Nanobody design against the Spo0A C-terminal domain-containing protein

The target was the sporulation initiation factor Spo0A C-terminal domain-containing protein from Lachnospiraceae.

Target sequence: MTLEEVLMEVHYLKSYKGYPCLVSCVKRVVEDETRLCEIRKRVYLPVAEEQGIKLQNLEKNLRTVRDVFQMRGGIKMLEKHLGGKHEFFIYPRELIEALADCITNE

Starting nanobody, numbered sequentially along the chain: QVQLQESGGGLVQAGGSLRLSCAGSGRFSHLDLMAWFRQAPGKEREFVSSIELKKGKTVYRDSVKGRFTIARDNAANAVYLQMNSLKPEDTAVYYCAAQDGLRPSVYWGQGTQVTVSS

Here is the predicted structure of the unmutated complex.
């Protein structure tokens, strides 16, 4: 299952500001999962620079993506990849980790 | 352009019920989803339930499933959350949220306090 297919299932549109932010974050985690240990330095900062936005705006976009994903039933879809049962995403990092696992192992 | 106003919060004993309401004003025709979130002191805001305004599909977090019911009233531009069998861990400020499915923005209300005493 591709990341594009997952985002289409939750109706998260390519025109949303958070779409390229999320895609870039997930790709970097797929390349090297140890980046999750220092996600602001090794993922968020490079993505913010790539997208030409401030770190604070990237993090806001990711929180909005997390909220939209939950409202559209995305947690149930990713349940197998959350390392146990989760009822909601507290942090965007959890969504990013689950998506990276989903596209790597499915 | 969309304003959300929550009501119906209050103090209730464990096992009791409350009904929250969220009324919207402004341009409602572009909204396709409304939801409830909650935030307890010192915790992150967490998702509770959502409903698609056109198709009526609902989503619930597992811990409230069977106890809470989200419902829409499109004629009144409103969404309700019926909360039954309330527990002290349900104590939080409850926020109404809405999304235009064509835009990235989530609109938020100001919140209503729900307090469940044992």
């Amino acid at each position: 299952m591709t990341l594009e297919e997952v985002l289409m299932e939750v109706h998260y549109l390519k025109s949303y500001k958070g779409y390229p932010c999320l895609v870039s974050c997930v790709k970097r985690v797929v390349e090297d999962e140890t980046r999750l240990c220092e996600i602001r330095k090794r993922v968020y900062l490079p993505v913010a620079e790539e997208q030409g936005i401030k770190l604070q705006n990237l993090e806001k976009n990711l929180r909005t993506v997390r909220d939209v994903f939950q409202m559209r039933g995305g947690i149930k879809m990713l349940e197998k990849h959350l390392g146990g049962k989760h009822e909601f995403f507290i942090y965007p990092r959890e969504l990013i980790e689950a998506l990276a696992d989903c596209i790597t192992n499915e | 352009q969309v304003q959300l106003q929550e009501s119906g919060g209050g103090l209730v004993q464990a096992g009791g019920s409350l009904r929250l309401s969220c009324a919207g004003s402004g341009r409602f025709s572009h909204l396709d989803l409304m939801a409830w979130f909650r935030q307890a002191p010192g915790k992150e805001r967490e998702f509770v339930s959502s409903i698609e305004l056109k198709k009526g599909k609902t989503v619930y977090r597992d811990s409230v499933k069977g106890r809470f019911t989200i419902a829409r009233d499109n004629a009144a531009n409103a969404v309700y959350l019926q909360m039954n069998s309330l527990k002290p861990e349900d104590t939080a400020v409850y926020y109404c949220a809405a999304q235009d499915g064509l835009r990235p923005s989530v609109y938020w209300g100001q919140g209503t306090q729900v307090t469940v005493s044992s």

All structures and binding outcomes here are computed predictions, with no measurements behind them.

Round 1. P104D replaced a CDR3 proline that lay against the target's Y16. Given this mutation, the variant was expected to far surpass the starting design in binding, and it became the baseline. D104 kept the Y16 contact and both touched and hydrogen-bonded to the target's Y12. Elsewhere, the binder's E52 gained a salt bridge to target R72, while its Q99 lost a hydrogen bond there. Removing the rigid proline may have let the loop settle better, so the gain need not have come from the aspartate itself.

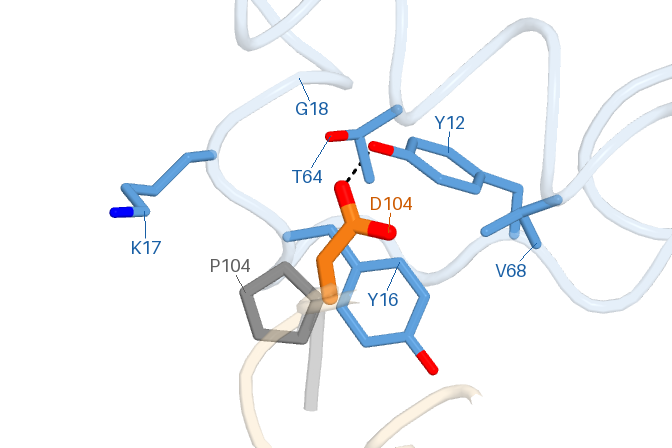
P104D near target Y12 and Y16, with the old side chain gray, the new one orange and target residues blue. Dashes in these pictures mark polar contacts in a single prediction; only those that persist from model to model count as bonds in the text.

Round 2. Q99D+D104Y changed two CDR3 residues, which had touched target V68 and the Y12/Y16 pair respectively. The model expected binding to fall, and the baseline stayed. D99 bonded to target Y16 and R72, while Y104 lay against Y12, S15 and Y16 without the hydrogen bond to Y12. The binder's E52 also lost its bridge to R72. The new contacts apparently did not repay these losses, though neither mutation could be blamed alone.

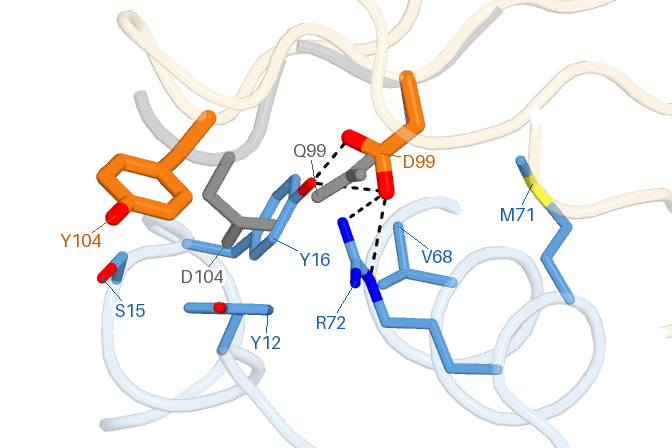
Q99D+D104Y near target Y12, Y16 and R72, with the two binders superimposed.

Round 3. D32Y+A35T altered CDR1, where D32 formed a salt bridge with target R72 and A35 touched target M71. Computed binding was much weaker, and the pair was dropped. The variant could not be placed reliably on the target. Losing the charge opposite R72 and crowding M71 with a branched side chain were both plausible causes.

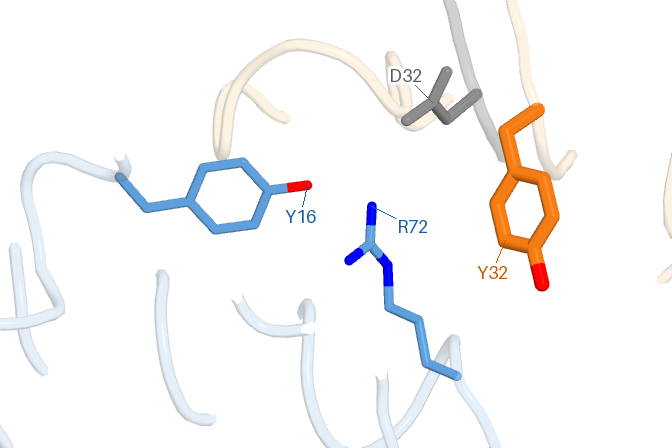
D32Y with target Y16 and R72.

Round 4. L31I+V106I changed a CDR1 leucine with no stable target contact and a CDR3 valine that touched target M71. The model suggested higher affinity than before, and both mutations entered the baseline. I31 still made no lasting contact, whereas I106 reached T64 and D67 as well as M71. Better coverage of this target helix by the extra carbon was the likelier explanation, although an indirect effect of I31 remained possible.

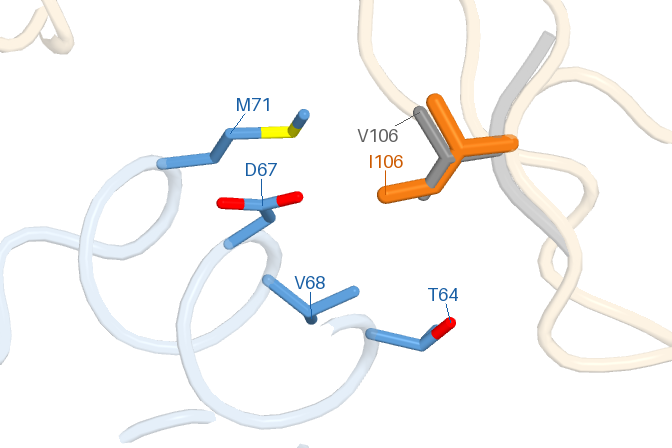
V106I with target T64, D67, V68 and M71.

Round 5. K57H+D104S replaced a CDR2 lysine that grazed target R72 and the aspartate contacting target Y12 and Y16. The variant was expected to roughly equal the baseline in binding and was not kept. H57 made no stable contact, and S104 retained only Y16. This suggested that the hydrogen bond to Y12 was dispensable.

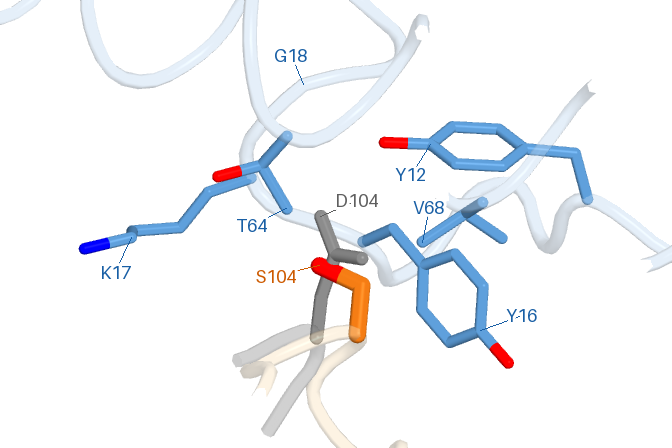
D104S with target Y12, Y16 and K17.

Round 6. E52D+V59L changed CDR2, where E52 paired with target R72 and V59 rested on target G73. The model expected binding to drop, so the baseline stood. D52 lost steady contact, and L59 lay against R72 instead of G73. The shorter acid probably could not reach the arginine, but that bridge had also vanished in round 5 without a net cost, so the leucine may have contributed.

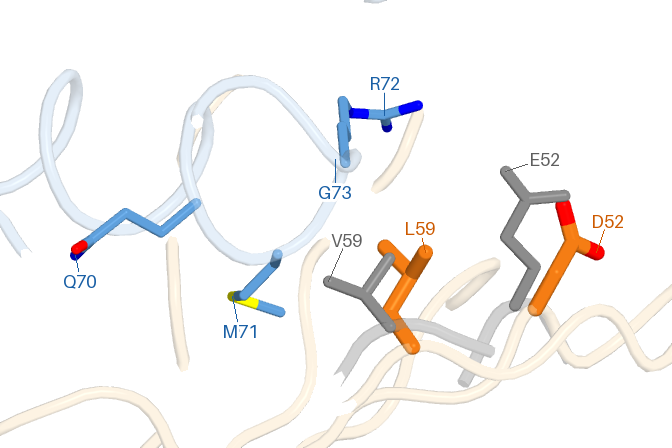
E52D+V59L with target R72 and G73.

Round 7. L33S replaced a CDR1 leucine that lay against target M71 and R72. Computed binding was essentially unaltered, and the baseline was retained. S33 only brushed M71. The binder's F47 and V59 picked up target F88 and its Q99 bonded to R72, while the E52 salt bridge and some packing were lost. The interface seemed able to rearrange around a small residue here.

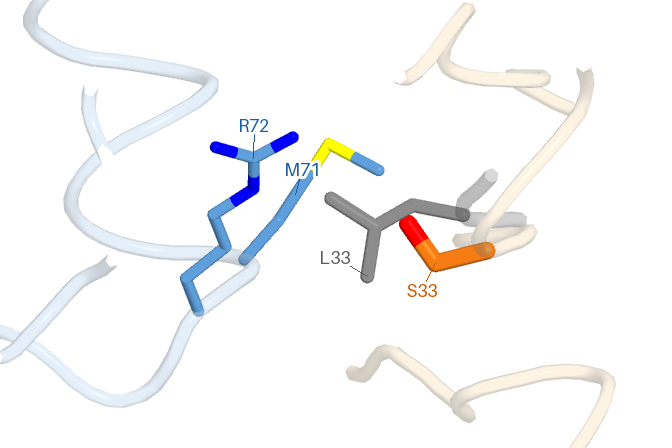
L33S with target M71 and R72.

Round 8. L33G+Q99F removed the same leucine from target M71 and R72 and replaced the CDR3 glutamine touching target V68. The model suggested that affinity rose, and this became the baseline. G33 hardly met M71, but F99 spanned the target's Y16, V68 and R72. The binder's D62 gained a salt bridge to target K85, and its F47 and V59 reached F88, while E52 lost R72. An aromatic ring suits a patch made of a tyrosine, a valine and an arginine's flat face. The glycine may have made room for it, so the credit stayed with the pair.

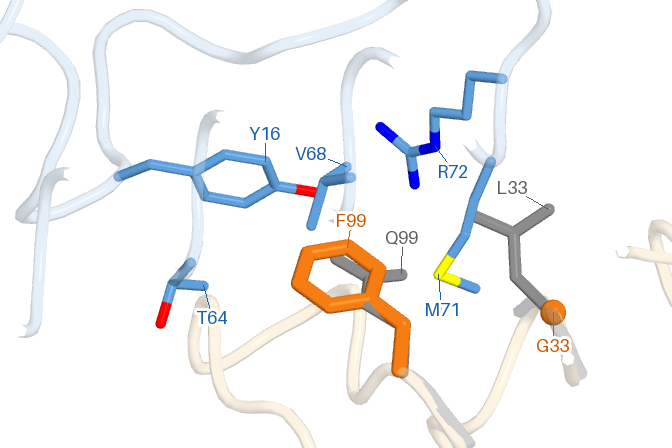
L33G+Q99F with target Y16, V68, M71 and R72.

Round 9. S50T+F99V changed the CDR2 serine that touched target M71 and hydrogen-bonded to its backbone, along with the ring spanning Y16, V68 and R72. The variant was expected to fall far short of the baseline in binding and was discarded. T50 lost the hydrogen bond, and V99 touched only M71. Binder residues 103 to 105 also lost the hydrogen bonds they made to target K17 in the baseline. Valine was probably too small to brace CDR3, though the lost serine bond could also have mattered.

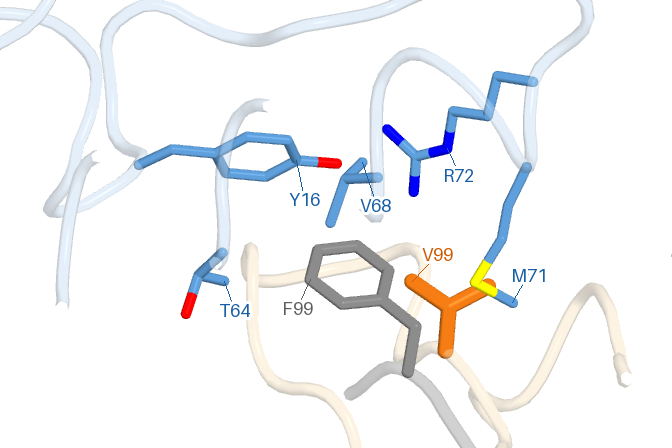
F99V with target Y16, V68, M71 and R72.

Round 10. D32L+S50Y replaced the binder's salt-bridge partner for target R72 and its hydrogen-bond partner for the M71 backbone. The model expected binding to decline, and the baseline stayed. L32 merely grazed target Y16 and R72. Y50 lay against M71 and R72 without the backbone bond, and the binder's F99 lost R72. Added bulk seemed a poor substitute for two well-placed polar interactions.

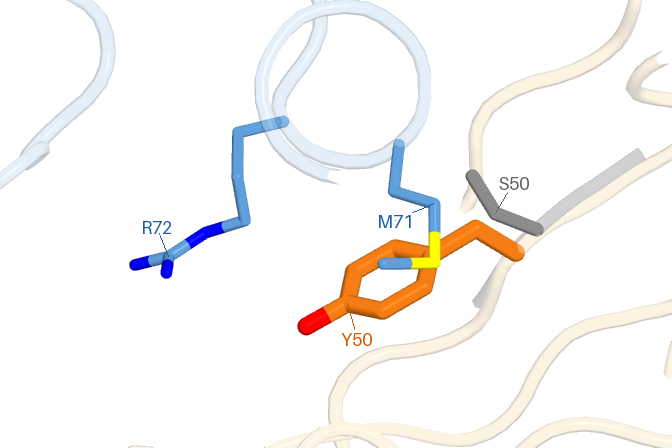
S50Y with target M71 and R72.

Round 11. A35E+S50G changed two small binder residues that both touched target M71, the serine also bonding to its backbone. Computed binding was far weaker, and neither mutation was kept. No dependable binding pose emerged. Glutamate would put a charge against the nonpolar methionine and near the target's acidic D67, while glycine would remove the bonding hydroxyl. Either could have been responsible.

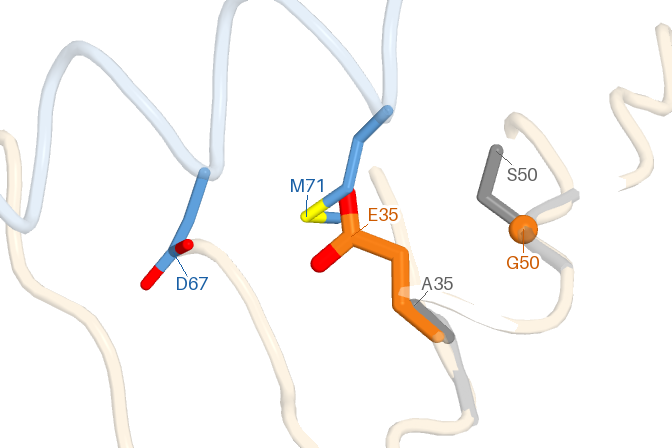
A35E+S50G near target D67 and M71, with the two binders superimposed.

Round 12. F99G+D104H replaced the ring on target Y16, V68 and R72 and the aspartate that by now contacted target Y12, Y16, K17 and G18. The model suggested much lower affinity, so the baseline stood. G99 only skimmed M71, H104 kept just Y16, and the binder's R103 and S105 lost their bonds to K17. The binder's D62 also lost its bridge to target K85. As in round 9, removing the ring coincided with CDR3 letting go of K17, which suggested that it supported the loop.

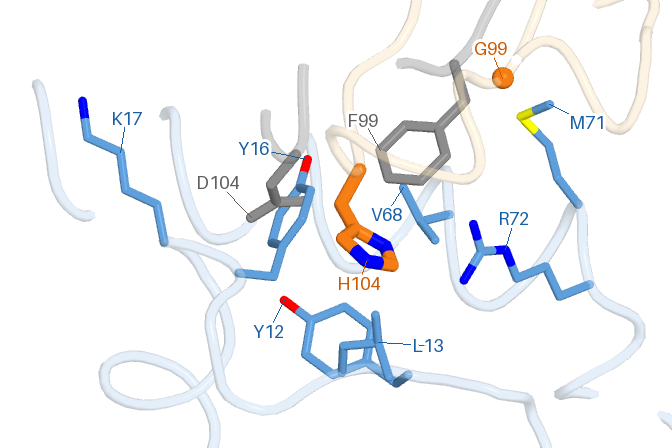
F99G+D104H with target Y12, Y16, K17, V68 and R72.

Round 13. V59I+S105P changed a CDR2 valine touching target G73 and F88 and a CDR3 serine hydrogen-bonded to target K17. The variant was expected to bind far less well than the baseline and was set aside. It docked differently, with I59 on target E33, T34 and L36, and P105 just reaching C37 and E38. Proline lacks serine's hydroxyl and restricts the backbone, so it may have disrupted the original fit, but its effect was not separated from the isoleucine's.

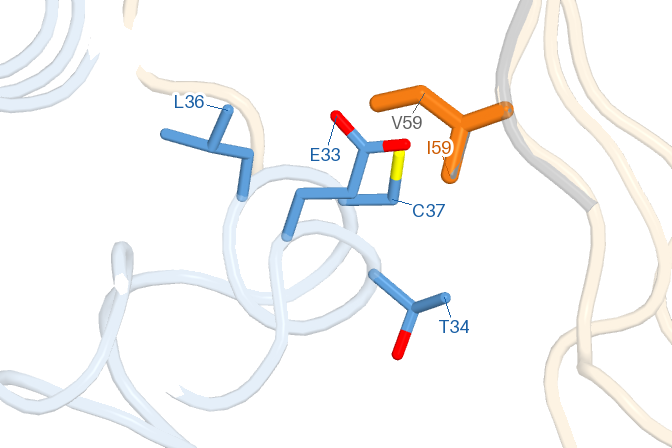
V59I near target E33, T34 and L36, with the two binders superimposed.

Round 14. F99Y added a hydroxyl to the CDR3 ring lying on target Y16, V68 and R72. The model expected binding to hold about level, and F99 was retained. Y99 kept V68 and R72 but traded Y16 for M71, and the binder's S105 lost its bond to target K17. The ring appeared to be the useful feature, with no net benefit from the hydroxyl.

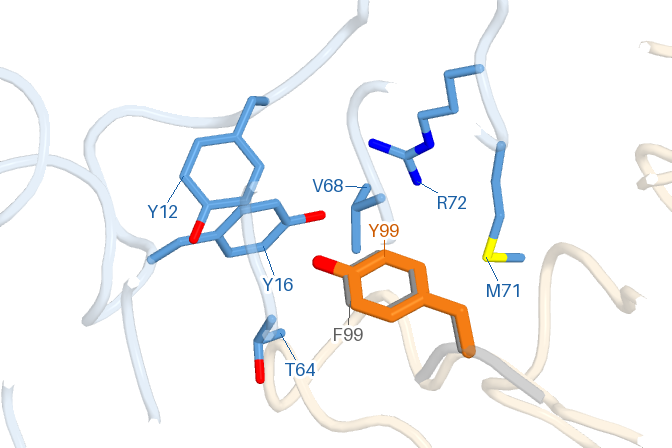
F99Y with target Y16, V68, M71 and R72.

Round 15. D32E+F99W enlarged both the acid paired with target R72 and the ring covering Y16, V68 and R72. Computed binding was weaker, and the baseline stayed. E32 kept the salt bridge and added a hydrogen bond to Y16, while W99 added M71. However, the binder's G101, E44 and V59 lost contacts with target Y16, Y91 and F88 respectively. The larger side chains may have nudged the nanobody out of its fit, giving local gains at a wider cost.

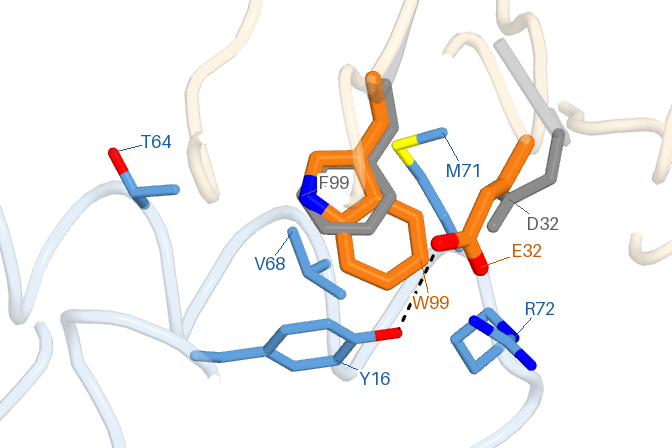
D32E+F99W with target Y16, V68, M71 and R72.

Round 16. D104G removed the CDR3 side chain at the position contacting target Y12, Y16, K17 and G18. The model suggested that affinity remained about where it was, and D104 stayed. G104 only grazed target Y16 and T64, and the binder's R103 and S105 lost their bonds to K17. The contacts did not explain this tolerance. It hinted that round 1 had gained mainly by removing proline, and that losing the K17 bonds was not enough to account for rounds 9 and 12.

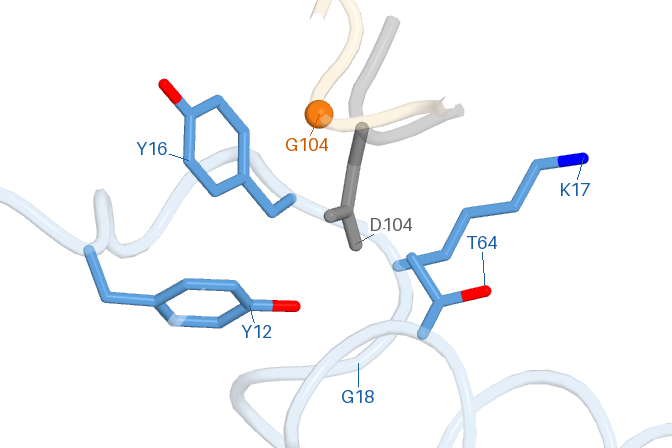
D104G with target Y12, Y16, K17 and G18.

Round 17. S50M+I106R replaced the serine bonded to the target's M71 backbone and the isoleucine that now lay on target T64, D67 and V68. The variant was expected to fall well below the baseline in binding and was dropped. Its placement on the target was too uncertain to assign contacts. Methionine could not make the serine's bond, and a long, charged arginine may have fitted poorly where isoleucine had packed.

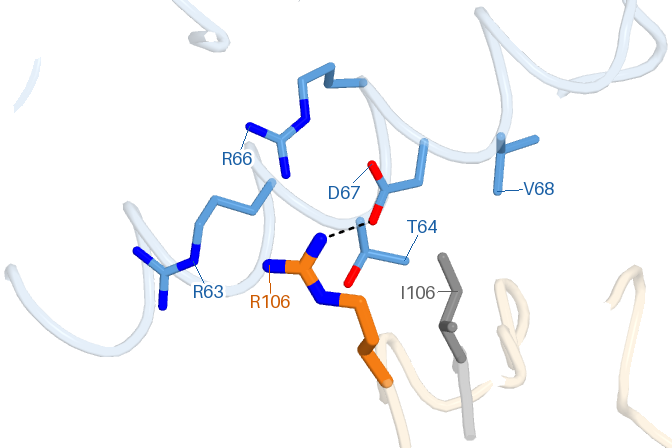
I106R with target T64, D67 and V68.

Round 18. D32S+K57E changed the CDR1 aspartate paired with target R72 and the CDR2 lysine that brushed it. The model expected binding to fall, and the baseline stood. S32 made a hydrogen bond to R72 in place of the salt bridge, and E57 found no stable partner. The binder's G101 lost target Y16, and its F47 and V59 lost F88. A neutral hydroxyl probably held the arginine less well than aspartate had, and the acid at 57 did not appear to compensate.

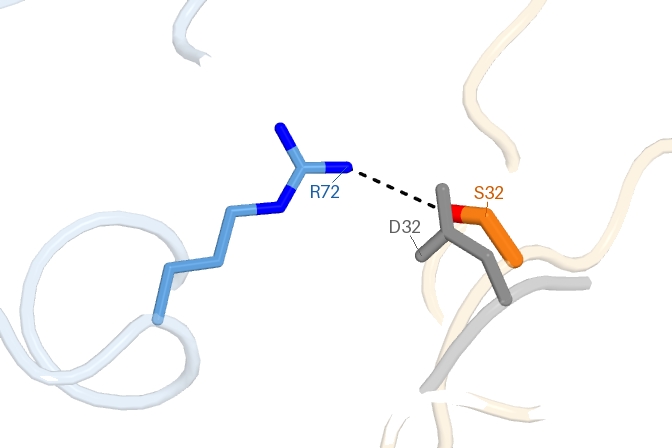
D32S with target R72.

Round 19. A35T+I106L changed the alanine against target M71 and the isoleucine on target T64, D67 and V68. Computed binding was much weaker, and the pair was not kept. T35 still touched M71, but L106 retained only D67. Leucine's different branching may have fitted the helix less well. A35T had also appeared in the large predicted loss of round 3, which made crowding at M71 another candidate.

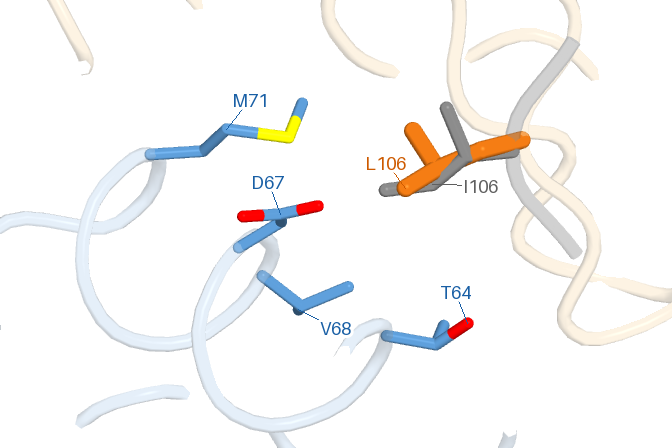
I106L with target T64, D67, V68 and M71.

The best design was the round 8 baseline, carrying L31I+L33G+Q99F+P104D+V106I. It had a confidently modelled interface and was predicted to bind far better than the start.

Final sequence: QVQLQESGGGLVQAGGSLRLSCAGSGRFSHIDGMAWFRQAPGKEREFVSSIELKKGKTVYRDSVKGRFTIARDNAANAVYLQMNSLKPEDTAVYYCAAFDGLRDSIYWGQGTQVTVSS

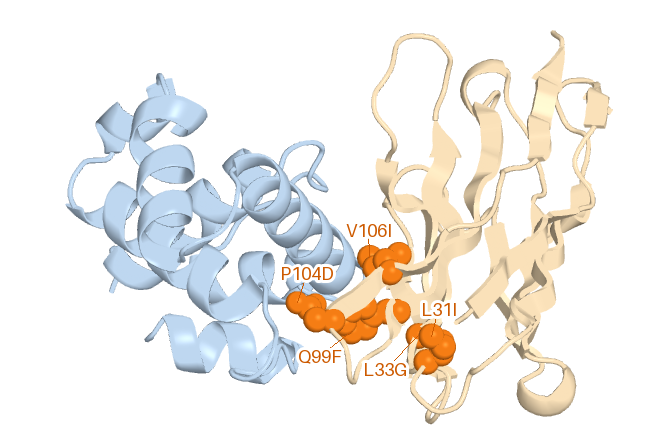
The final complex, with the target pale blue, the binder pale orange and side chains that differ from the start as orange spheres.

Overall, the predictions favored a close fit around the target's M71 and R72. On the binder, that meant a small alanine at 35, a serine at 50 bonding to the M71 backbone, and an aspartate at 32 pairing with R72. Every variant that changed one of these lost predicted affinity, although each also carried a second mutation. Position 33 could be small.

In CDR3, the predictions favored phenylalanine or tyrosine at 99, over target V68 and R72, and isoleucine at 106, along T64, D67 and V68. Position 104 did best without proline: aspartate made the most extensive contacts with the target's Y12 to G18 stretch, but glycine and serine variants fared about as well. The framework residues F37, E44, F47, R61 and D62, none of which was varied, completed the interface, with the two phenylalanines against target M71 and D62 paired with K76 and K85.

The modelled results argued against extra bulk or charge beside M71, losing the acid opposite R72, a small residue at 99, and proline at 104 or possibly 105. Additional contacts did not by themselves predict tighter binding.